The target is the bacterial acetolactate synthase II small subunit, IlvM.

Target sequence: MIHSLKLTVQQRPEVIERVLRVTRHRGFTVTQMQMRMNDDTSLSLDMEVDSERAIELLSNQLNKLIDVTQCMVLLPLNLQQQKVHA

Starting antibody Fv (H: marks the heavy chain and L: the light, each numbered sequentially; target residues have no prefix): VH: EVQLVESGGGLVQPGGSLRLSCAASGFTLSSSYMHWVRQAPGKGLEWVASILAKYGVTSYADSVKGRFTISADTSKNTAYLQMNSLRAEDTAVYYCARLSLHNLDYWGQGTLVTVSS VL: DIQMTQSPSSLSASVGDRVTITCRASQSIDDYLAWYQQKPGKAPKLLIYSASSLQSGVPSRFSGSRSGTDFTLTISSLQPEDFATYYCQQTLNPSGTFGQGTKVEIK

In silico complex, binder last:
């Protein structure tokens, strides 16, 4: 499935590398990504990922990262209104 | 440059059928969720159907289930909406749109379907 | 299903006015909300995604905010090209529910 994620992260030197490493290790391919700095110096990261694995395998791990303050998941067509669960 | 061009709209009687096309350029259609969204004259926007052709995934609004079929031809980079058993309430401009990074970022110009006796 | 209630249905404003449009979700949708602009005879154009993030190429006079299930689109100083109809959409699921629209007319 293809999912879109929105992450809000603290601006630290290694944070984007850590997000991408977790994404790769969980078996997800990044197909699109956009990053921008917010007014409060946090970063907004929009990612589109492709995998046959359940998105919760990625979103649960991303939400555990200390520098990730928000991870929002857009659900696939067949899984209406499902959200990331702890 | 991403472009979406709808075609196939027209005047049809109730109970009739039409097939709409959405020709895509500037991206690989099968690797994106593609949506059909309609707008009745003077009314708001209503999602109709979606497809992710790479994974064979489709979804339909309850108002069109069993009557409409969304499909894609990857060799032509084109999505289709087959509309059967058309009703007066299906009269609308039909848009195709691409879902990218959470949102419908590119829309076609729309094609008008009029269902009238 | 998630219902989106948009208000007002129409408003009249002058160039330079501050315009505020609201959209209320029938249940929590987190930040999964988009705002679109549509001019007569044209397709909708994405303005705001994720409740408050400005789409690339959209003027900075547009902004979005969230308070619980209430969402606001603000145009800080209305320009002649901003006379259009505006729609919110919940984007929690791909089927997305749209608000009924707000027509912004010249006074």
């Amino acid at each position: 499935m293809i999912h879109s994620l929105k992450l809000t992260v603290q601006q630290r030197p290694e944070v984007i590398e850590r997000v991408l490493r977790v994404t790769r290790h969980r078996g997800f391919t990044v197909t699109q990504m956009q990053m921008r700095m917010n007014d409060d110096t946090s970063l907004s990261l929009d990612m589109e990922v492709d995998s046959e694995r359940a998105i919760e395998l990625l979103s649960n791990q991303l939400n555990k990262l200390i520098d990730v303050t928000q991870c929002m998941v857009l659900l696939p067509l067949n899984l209406q209104q499902q959200k990331v669960h702890a | 440059e991403v472009q979406l061009v709808e075609s196939g709209g027209g005047l049809v009687q109730p109970g009739g059928s039409l097939r709409l096309s959405c020709a895509a350029s500037g991206f690989t259609l099968s690797s994106s969720y593609m949506h059909w969204v309609r707008q009745a004259p003077g009314k708001g926007l209503e999602w109709v159907a979606s497809i992710l052709a790479k994974y064979g995934v489709t979804s339909y609004a309850d108002s069109v289930k069993g009557r409409f079929t969304i499909s894609a031809d990857t060799s032509k980079n084109t999505a289709y909406l087959q509309m059967n058993s058309l009703r007066a309430e299906d009269t609308a401009v039909y848009y195709c749109a691409r879902l990218s990074l959470h949102n419908l970022d590119y829309w076609g110009q729309g094609t008008l379907v009029t269902v009238s006796s | 299903d998630i219902q989106m209630t948009q208000s007002p249905s129409s408003l009249s404003a002058s160039v330079g006015d501050r315009v505020t449009i609201t959209c209320r979700a029938s249940q929590s949708i987190d930040d999964y909300l988009a705002w679109y602009q549509q001019k007569p005879g044209k397709a909708p154009k994405l303005l705001i995604y994720s409740a408050s993030s400005l789409q690339s190429g959209v003027p900075s006079r547009f902004s979005g905010s969230r308070s619980g299930t209430d969402f606001t689109l603000t145009i800080s100083s209305l320009q002649p090209e901003d006379f259009a109809t505006y729609y919110c959409q919940q984007t929690l699921n791909p089927s997305g529910t749209f608000g009924q629209g707000t027509k912004v007319e010249i006074k």

All structures and binding effects here come from computed models of the complex, not from measurements.

## Mutant 1: H:Ser100Leu/H:Leu101Phe

Both mutations enlarge side chains in CDR-H3, where H:Ser100 hydrogen-bonds to the target's Gln32 and H:Leu101 rests against Gln32, Asp46 and Met47. The mutant ranks about level with the starting design, which stays the running best.

H:Leu100 trades the hydrogen bond for packing, and H:Phe101 extends to Met33, Gln34 and Glu48. Elsewhere, contacts with Gln82 appear while H:His102 leaves Ser4, so gains and losses may cancel.

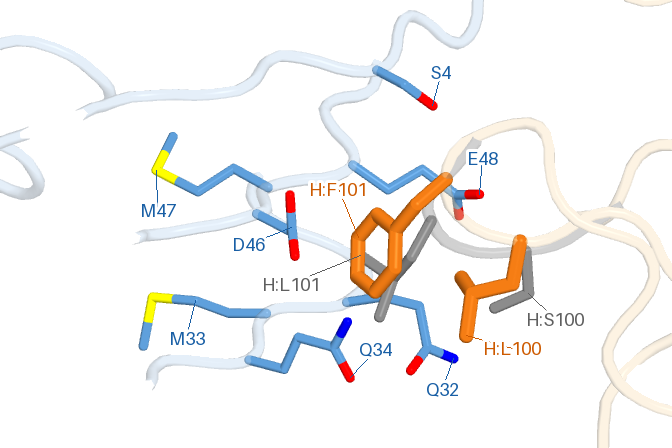
H:Ser100Leu/H:Leu101Phe near Gln32, Gln34, Asp46 and Glu48, with old side chains in gray, new ones in orange and target residues in blue. Each close-up shows one of several predicted models, with close polar atoms joined by dashes; the discussion ignores those that don't recur across predictions.

## Mutant 2: H:Leu101Thr/L:Tyr49Trp

A smaller, polar threonine replaces the leucine lying on Gln32, Asp46 and Met47. Tryptophan replaces framework residue L:Tyr49, which packs against Arg36 and hydrogen-bonds to it.

The pair comes out far behind in the prediction, with no reliable placement on the target. Reduced CDR-H3 packing or the missing tyrosine hydroxyl could be responsible.

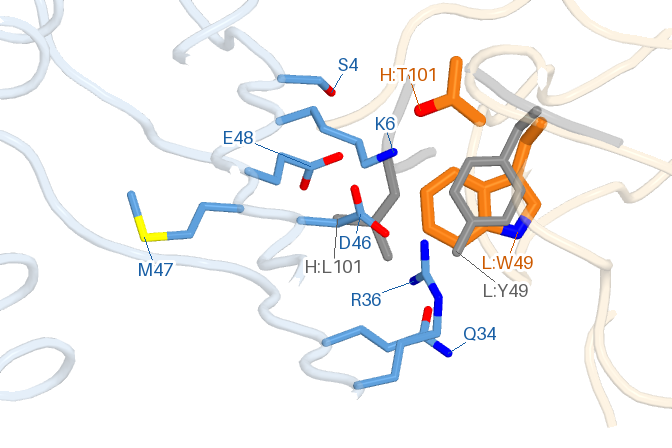
H:Leu101Thr/L:Tyr49Trp overlaid on the earlier pose, with Arg36, Asp46 and Met47.

## Mutant 3: L:Asn93Ser

L:Asn93, in CDR-L3, has no consistent contact with the target. Shortening it to serine leaves the ranking essentially unchanged, and the mutation is not kept. The serine only grazes Pro76, which suggests that neither small polar residue contributes much.

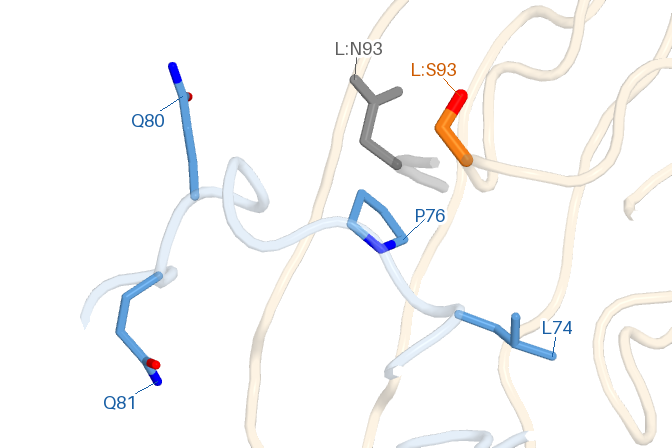
L:Asn93Ser beside Leu74, Pro76 and Gln80.

## Mutant 4: H:His102Val/L:Pro94Phe

H:His102 in CDR-H3 touches Ser4 and Leu74, while L:Pro94 in CDR-L3 lies against Leu75 and Leu77. With valine and phenylalanine in their places, the design ranks far lower.

The model gives no dependable complex to inspect. Valine may fall short of the histidine's contacts, or phenylalanine may be too bulky for the proline's space.

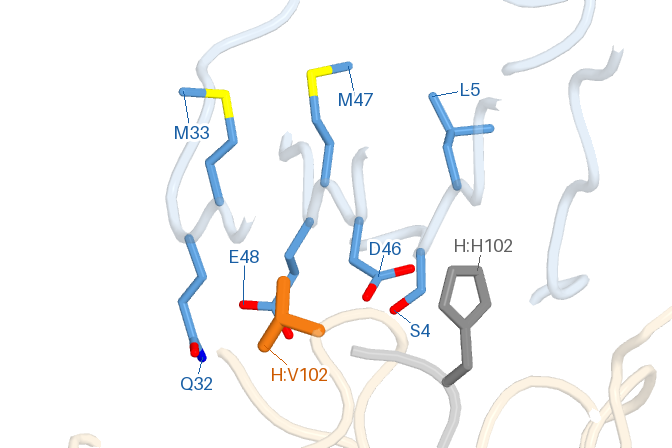
H:His102Val on the earlier pose, near Ser4, Leu5 and Asp46.

## Mutant 5: H:Tyr55Arg

Arginine replaces a CDR-H2 tyrosine that packs against Met1 and Asp50 and hydrogen-bonds to Asp50. This single change puts the mutant far behind in the prediction.

Its binding mode is uncertain. Although arginine could in principle pair with Asp50, the site appears to prefer tyrosine's flat ring and fixed hydroxyl, perhaps because H:Lys54 already supplies a salt bridge there.

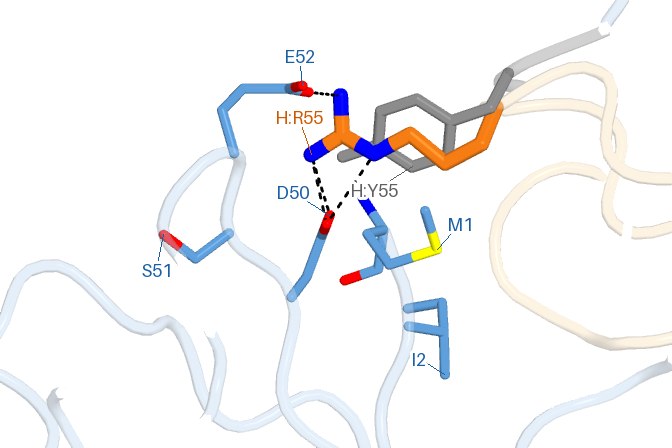
H:Tyr55Arg with Met1, Asp50 and Glu52.

## Mutant 6: H:Tyr33Gly/L:Asp31Thr

In CDR-H1, H:Tyr33 contacts Ile2 and Leu77 and hydrogen-bonds to the Ile2 backbone. In CDR-L1, L:Asp31 touches Met72. Changed to glycine and threonine, they give a much lower ranking.

No convincing pose emerges. Deleting a whole aromatic side chain is a plausible cause, though the threonine's share cannot be separated out.

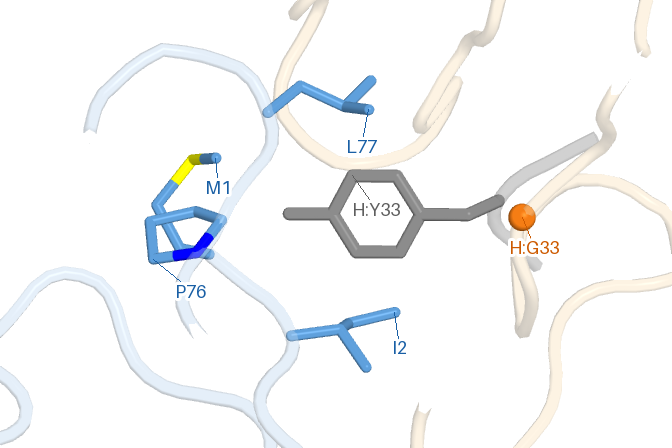
H:Tyr33Gly superimposed on the earlier pose, with Ile2 and Leu77.

## Mutant 7: H:Tyr55Asn/L:Asp31Glu

The tyrosine on Met1 and Asp50 becomes asparagine, and the aspartate next to Met72 grows by one carbon. The mutant comes out far behind the running best.

The model cannot place it with confidence. Asparagine can hydrogen-bond but lacks tyrosine's reach and packing surface. That fits a need for the ring, although the glutamate may also hurt.

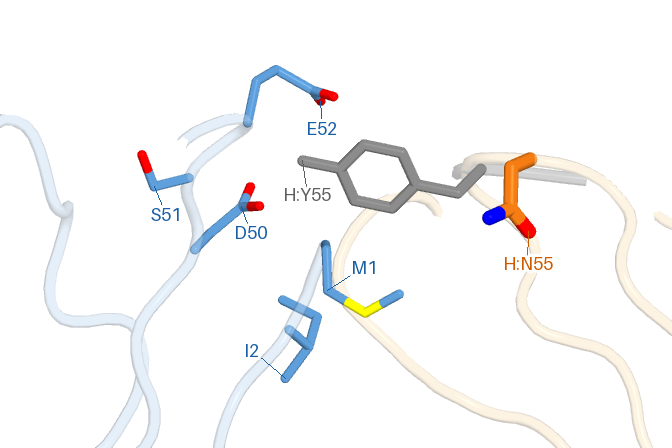
H:Tyr55Asn alongside Met1, Ile2 and Asp50.

## Mutant 8: L:Tyr32Arg

L:Tyr32, in CDR-L1, lies against Val73 and Leu74 and hydrogen-bonds to the Val73 backbone. With arginine here, the design ranks higher and becomes the running best.

L:Arg32 forms a salt bridge with Asp46, and its long side chain packs along Lys6, Met72 and Leu74. Nearby, L:Asp30 gains a hydrogen bond to Gln70, L:Ser50 gains one to Asp46, and L:Leu92 meets Met72. These gains apparently outweigh both the lost Val73 contacts and the closeness of positively charged Lys6.

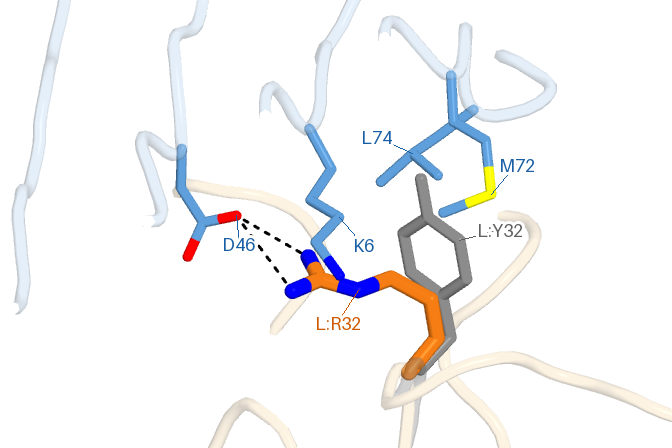
L:Tyr32Arg among Lys6, Asp46, Met72 and Leu74, with the old binder overlaid on the new pose.

## Mutant 9: L:Arg32Asp

Aspartate reverses the charge of the residue that pairs with Asp46 and touches Lys6, Met72 and Leu74. The result ranks far lower and has no well-defined pose.

A short acidic side chain would give up the salt bridge and much of the packing, and might repel Asp46. Any attraction to Lys6 seems too little to compensate.

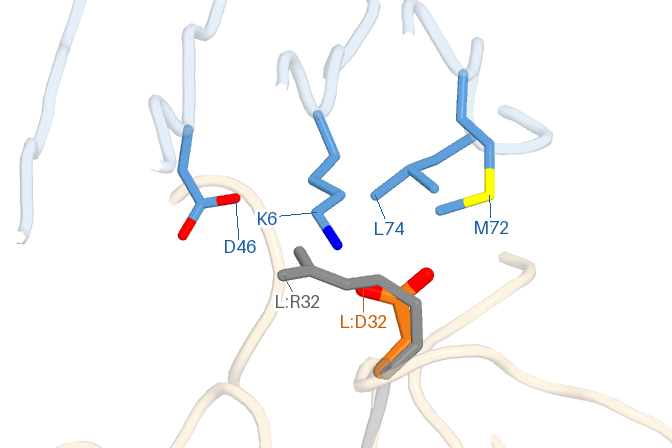
L:Arg32Asp on the earlier pose, with Lys6, Asp46 and Leu74.

## Mutant 10: H:Thr58Ser/L:Pro94Gln

In the running best, H:Thr58 of CDR-H2 only brushes Leu77, and L:Pro94 sits against Leu75, Pro76 and Leu77. Serine and glutamine together come out ahead in the prediction, and both are carried forward.

H:Ser58 makes a backbone-to-backbone hydrogen bond with Gln80. L:Gln94 makes one with Leu75, also bonds to the Leu77 backbone, and still packs against Pro76 and Leu77. Elsewhere, H:Tyr33 reaches Leu79, H:Trp47 meets Leu77, and the H:Tyr55 backbone bonds to Gln81.

Proline has no backbone NH, so replacing it may help the loop pair with the target's C-terminal tail. Neither mutation is tested alone, however, so the credit belongs to the pair.

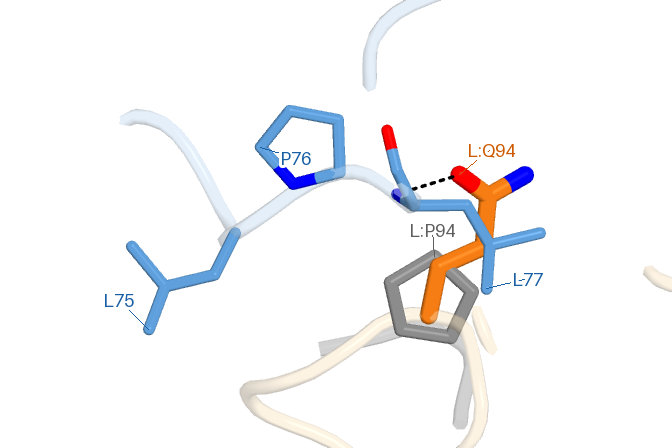
L:Pro94Gln next to Leu75, Pro76 and Leu77.

## Mutant 11: H:Leu99Arg/L:Gln94Lys

Positive charges replace H:Leu99, a CDR-H3 residue in marginal contact with Glu48, and L:Gln94, which holds the stretch from Leu75 to Leu77. The prediction places this mutant far behind.

The antibody adopts a different pose. H:Arg99 forms a salt bridge with Asp67 but sits near Arg12, and L:Lys94 bonds to the backbone at Asn63, Lys64 and Val68. These contacts seem a poor exchange for the original site.

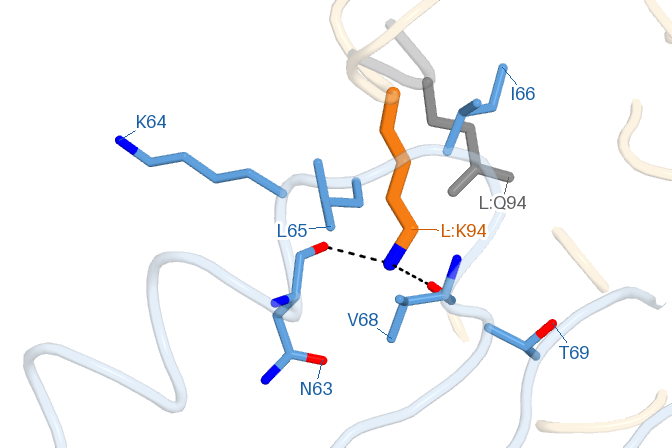
L:Gln94Lys with Asn63, Lys64, Ile66 and Val68, the old binder overlaid on the new pose.

## Mutant 12: H:Tyr55Arg/L:Ser50Met

H:Tyr55 now packs against Met1, Asp50 and Glu52, with hydrogen bonds to Met1, Asp50 and Gln81. L:Ser50, in CDR-L2, hydrogen-bonds to Asp46. Swapping in arginine and methionine drops the design far down the ranking.

The complex is poorly defined, as it was with H:Tyr55Arg alone. That mutation may be explanation enough, though methionine also cannot reproduce the serine's hydroxyl bond.

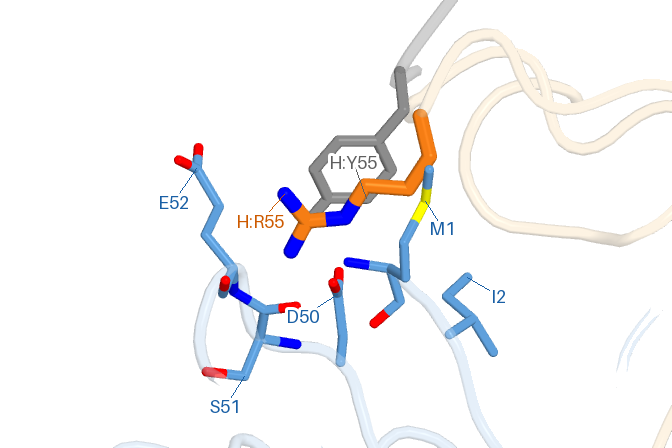
H:Tyr55Arg laid over the earlier pose, near Met1, Asp50 and Glu52.

## Mutant 13: H:Tyr55Lys/H:Ser58Met

Lysine takes the tyrosine's place against Met1, Asp50 and Glu52, while methionine replaces the serine whose backbone pairs with Gln80. This combination ranks far lower.

No trustworthy pose results. A flexible cation again looks like a poor substitute for the ring, and the larger methionine might also crowd the target's tail.

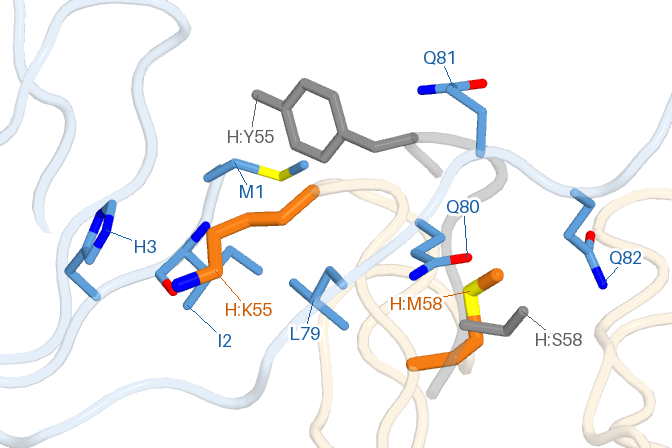
H:Tyr55Lys/H:Ser58Met on the earlier pose, with Met1, Gln80, Gln81 and Gln82.

## Mutant 14: L:Tyr49Lys/L:Asn93Lys

Two lysines replace L:Tyr49, which now rests on Gln34, and L:Asn93, which now touches Leu75. The mutant comes out ahead in the prediction and takes over as the running best.

L:Lys49 hydrogen-bonds to Gln34, and L:Lys93 keeps the Leu75 contact. Meanwhile, the hydrogen bonds from H:Tyr33 to Ile2 and from L:Ser53 to Arg36 disappear. The contacts do not clearly explain the gain or show which lysine provides it.

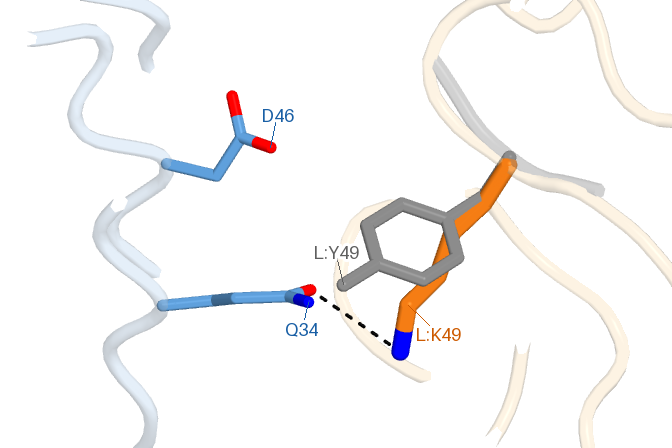
L:Tyr49Lys beside Gln34 and Asp46.

## Mutant 15: H:Ser59Tyr/L:Arg32Leu

H:Ser59, in CDR-H2, touches Leu77 and hydrogen-bonds to the Asn78 backbone. L:Arg32 pairs with Asp46 while lying along Lys6, Met72 and Leu74. With tyrosine and leucine substituted, the design ranks far lower.

The pose shifts, leaving H:Tyr59 on Leu79 and L:Leu32 touching only Leu74. H:His102 picks up Asp46, but CDR-H2 loses contacts with Glu52 and Gln82. The missing salt bridge, the extra bulk beside the tail, or both could account for the drop.

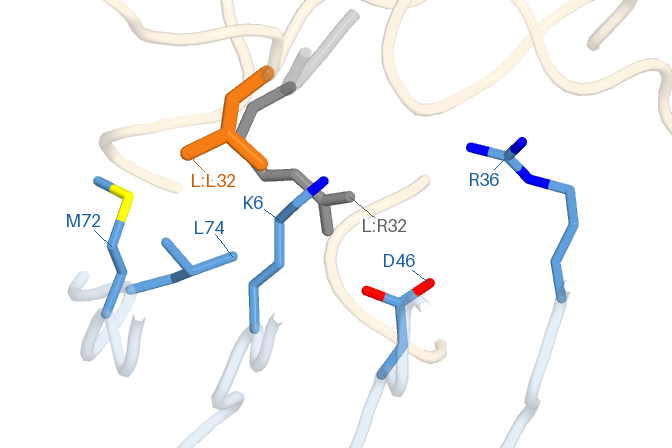
L:Arg32Leu with Lys6, Arg36, Asp46 and Leu74.

## What the predictions favor

The best design overall is mutant 14, which ranks far higher than the start and has a confidently predicted interface. It carries H:Thr58Ser/L:Tyr32Arg/L:Tyr49Lys/L:Asn93Lys/L:Pro94Gln.

Final sequence: VH: EVQLVESGGGLVQPGGSLRLSCAASGFTLSSSYMHWVRQAPGKGLEWVASILAKYGVSSYADSVKGRFTISADTSKNTAYLQMNSLRAEDTAVYYCARLSLHNLDYWGQGTLVTVSS VL: DIQMTQSPSSLSASVGDRVTITCRASQSIDDRLAWYQQKPGKAPKLLIKSASSLQSGVPSRFSGSRSGTDFTLTISSLQPEDFATYYCQQTLKQSGTFGQGTKVEIK

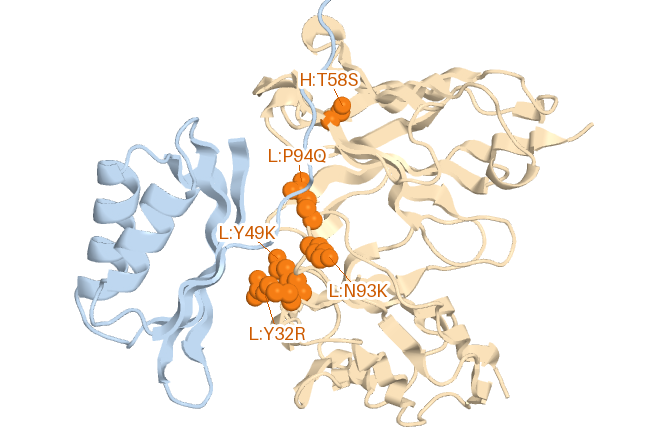
The final complex, with IlvM in pale blue, the antibody in pale orange and side chains that differ from the start as orange spheres.

Single mutations give the clearest lessons. The predictions favor tyrosine at H:55, packed against Met1 and hydrogen-bonded to Asp50, and arginine at L:32, where a long positive side chain reaches Asp46. The same tyrosine-to-arginine swap has opposite effects at these sites, so a nearby acid is not enough to justify adding a positive charge.

Along the tail from Leu75 to Gln82, the models favor backbone hydrogen bonds supported by packing, with small serines at H:58 and H:59 and glutamine at L:94. They also favor lysines at L:49 and L:93, and keeping the packing side chains of H:Tyr33 on Ile2, H:Leu101 on Gln32 and Met47, and H:His102 on Leu74. These preferences rest on paired mutations and are less certain individually.

For predicted binding, the main things to avoid are replacing the H:55 ring with a charged or small polar residue and putting an acid at L:32. More tentatively, avoid shrinking the heavy chain's packing residues or adding bulk where the loops meet the target's tail.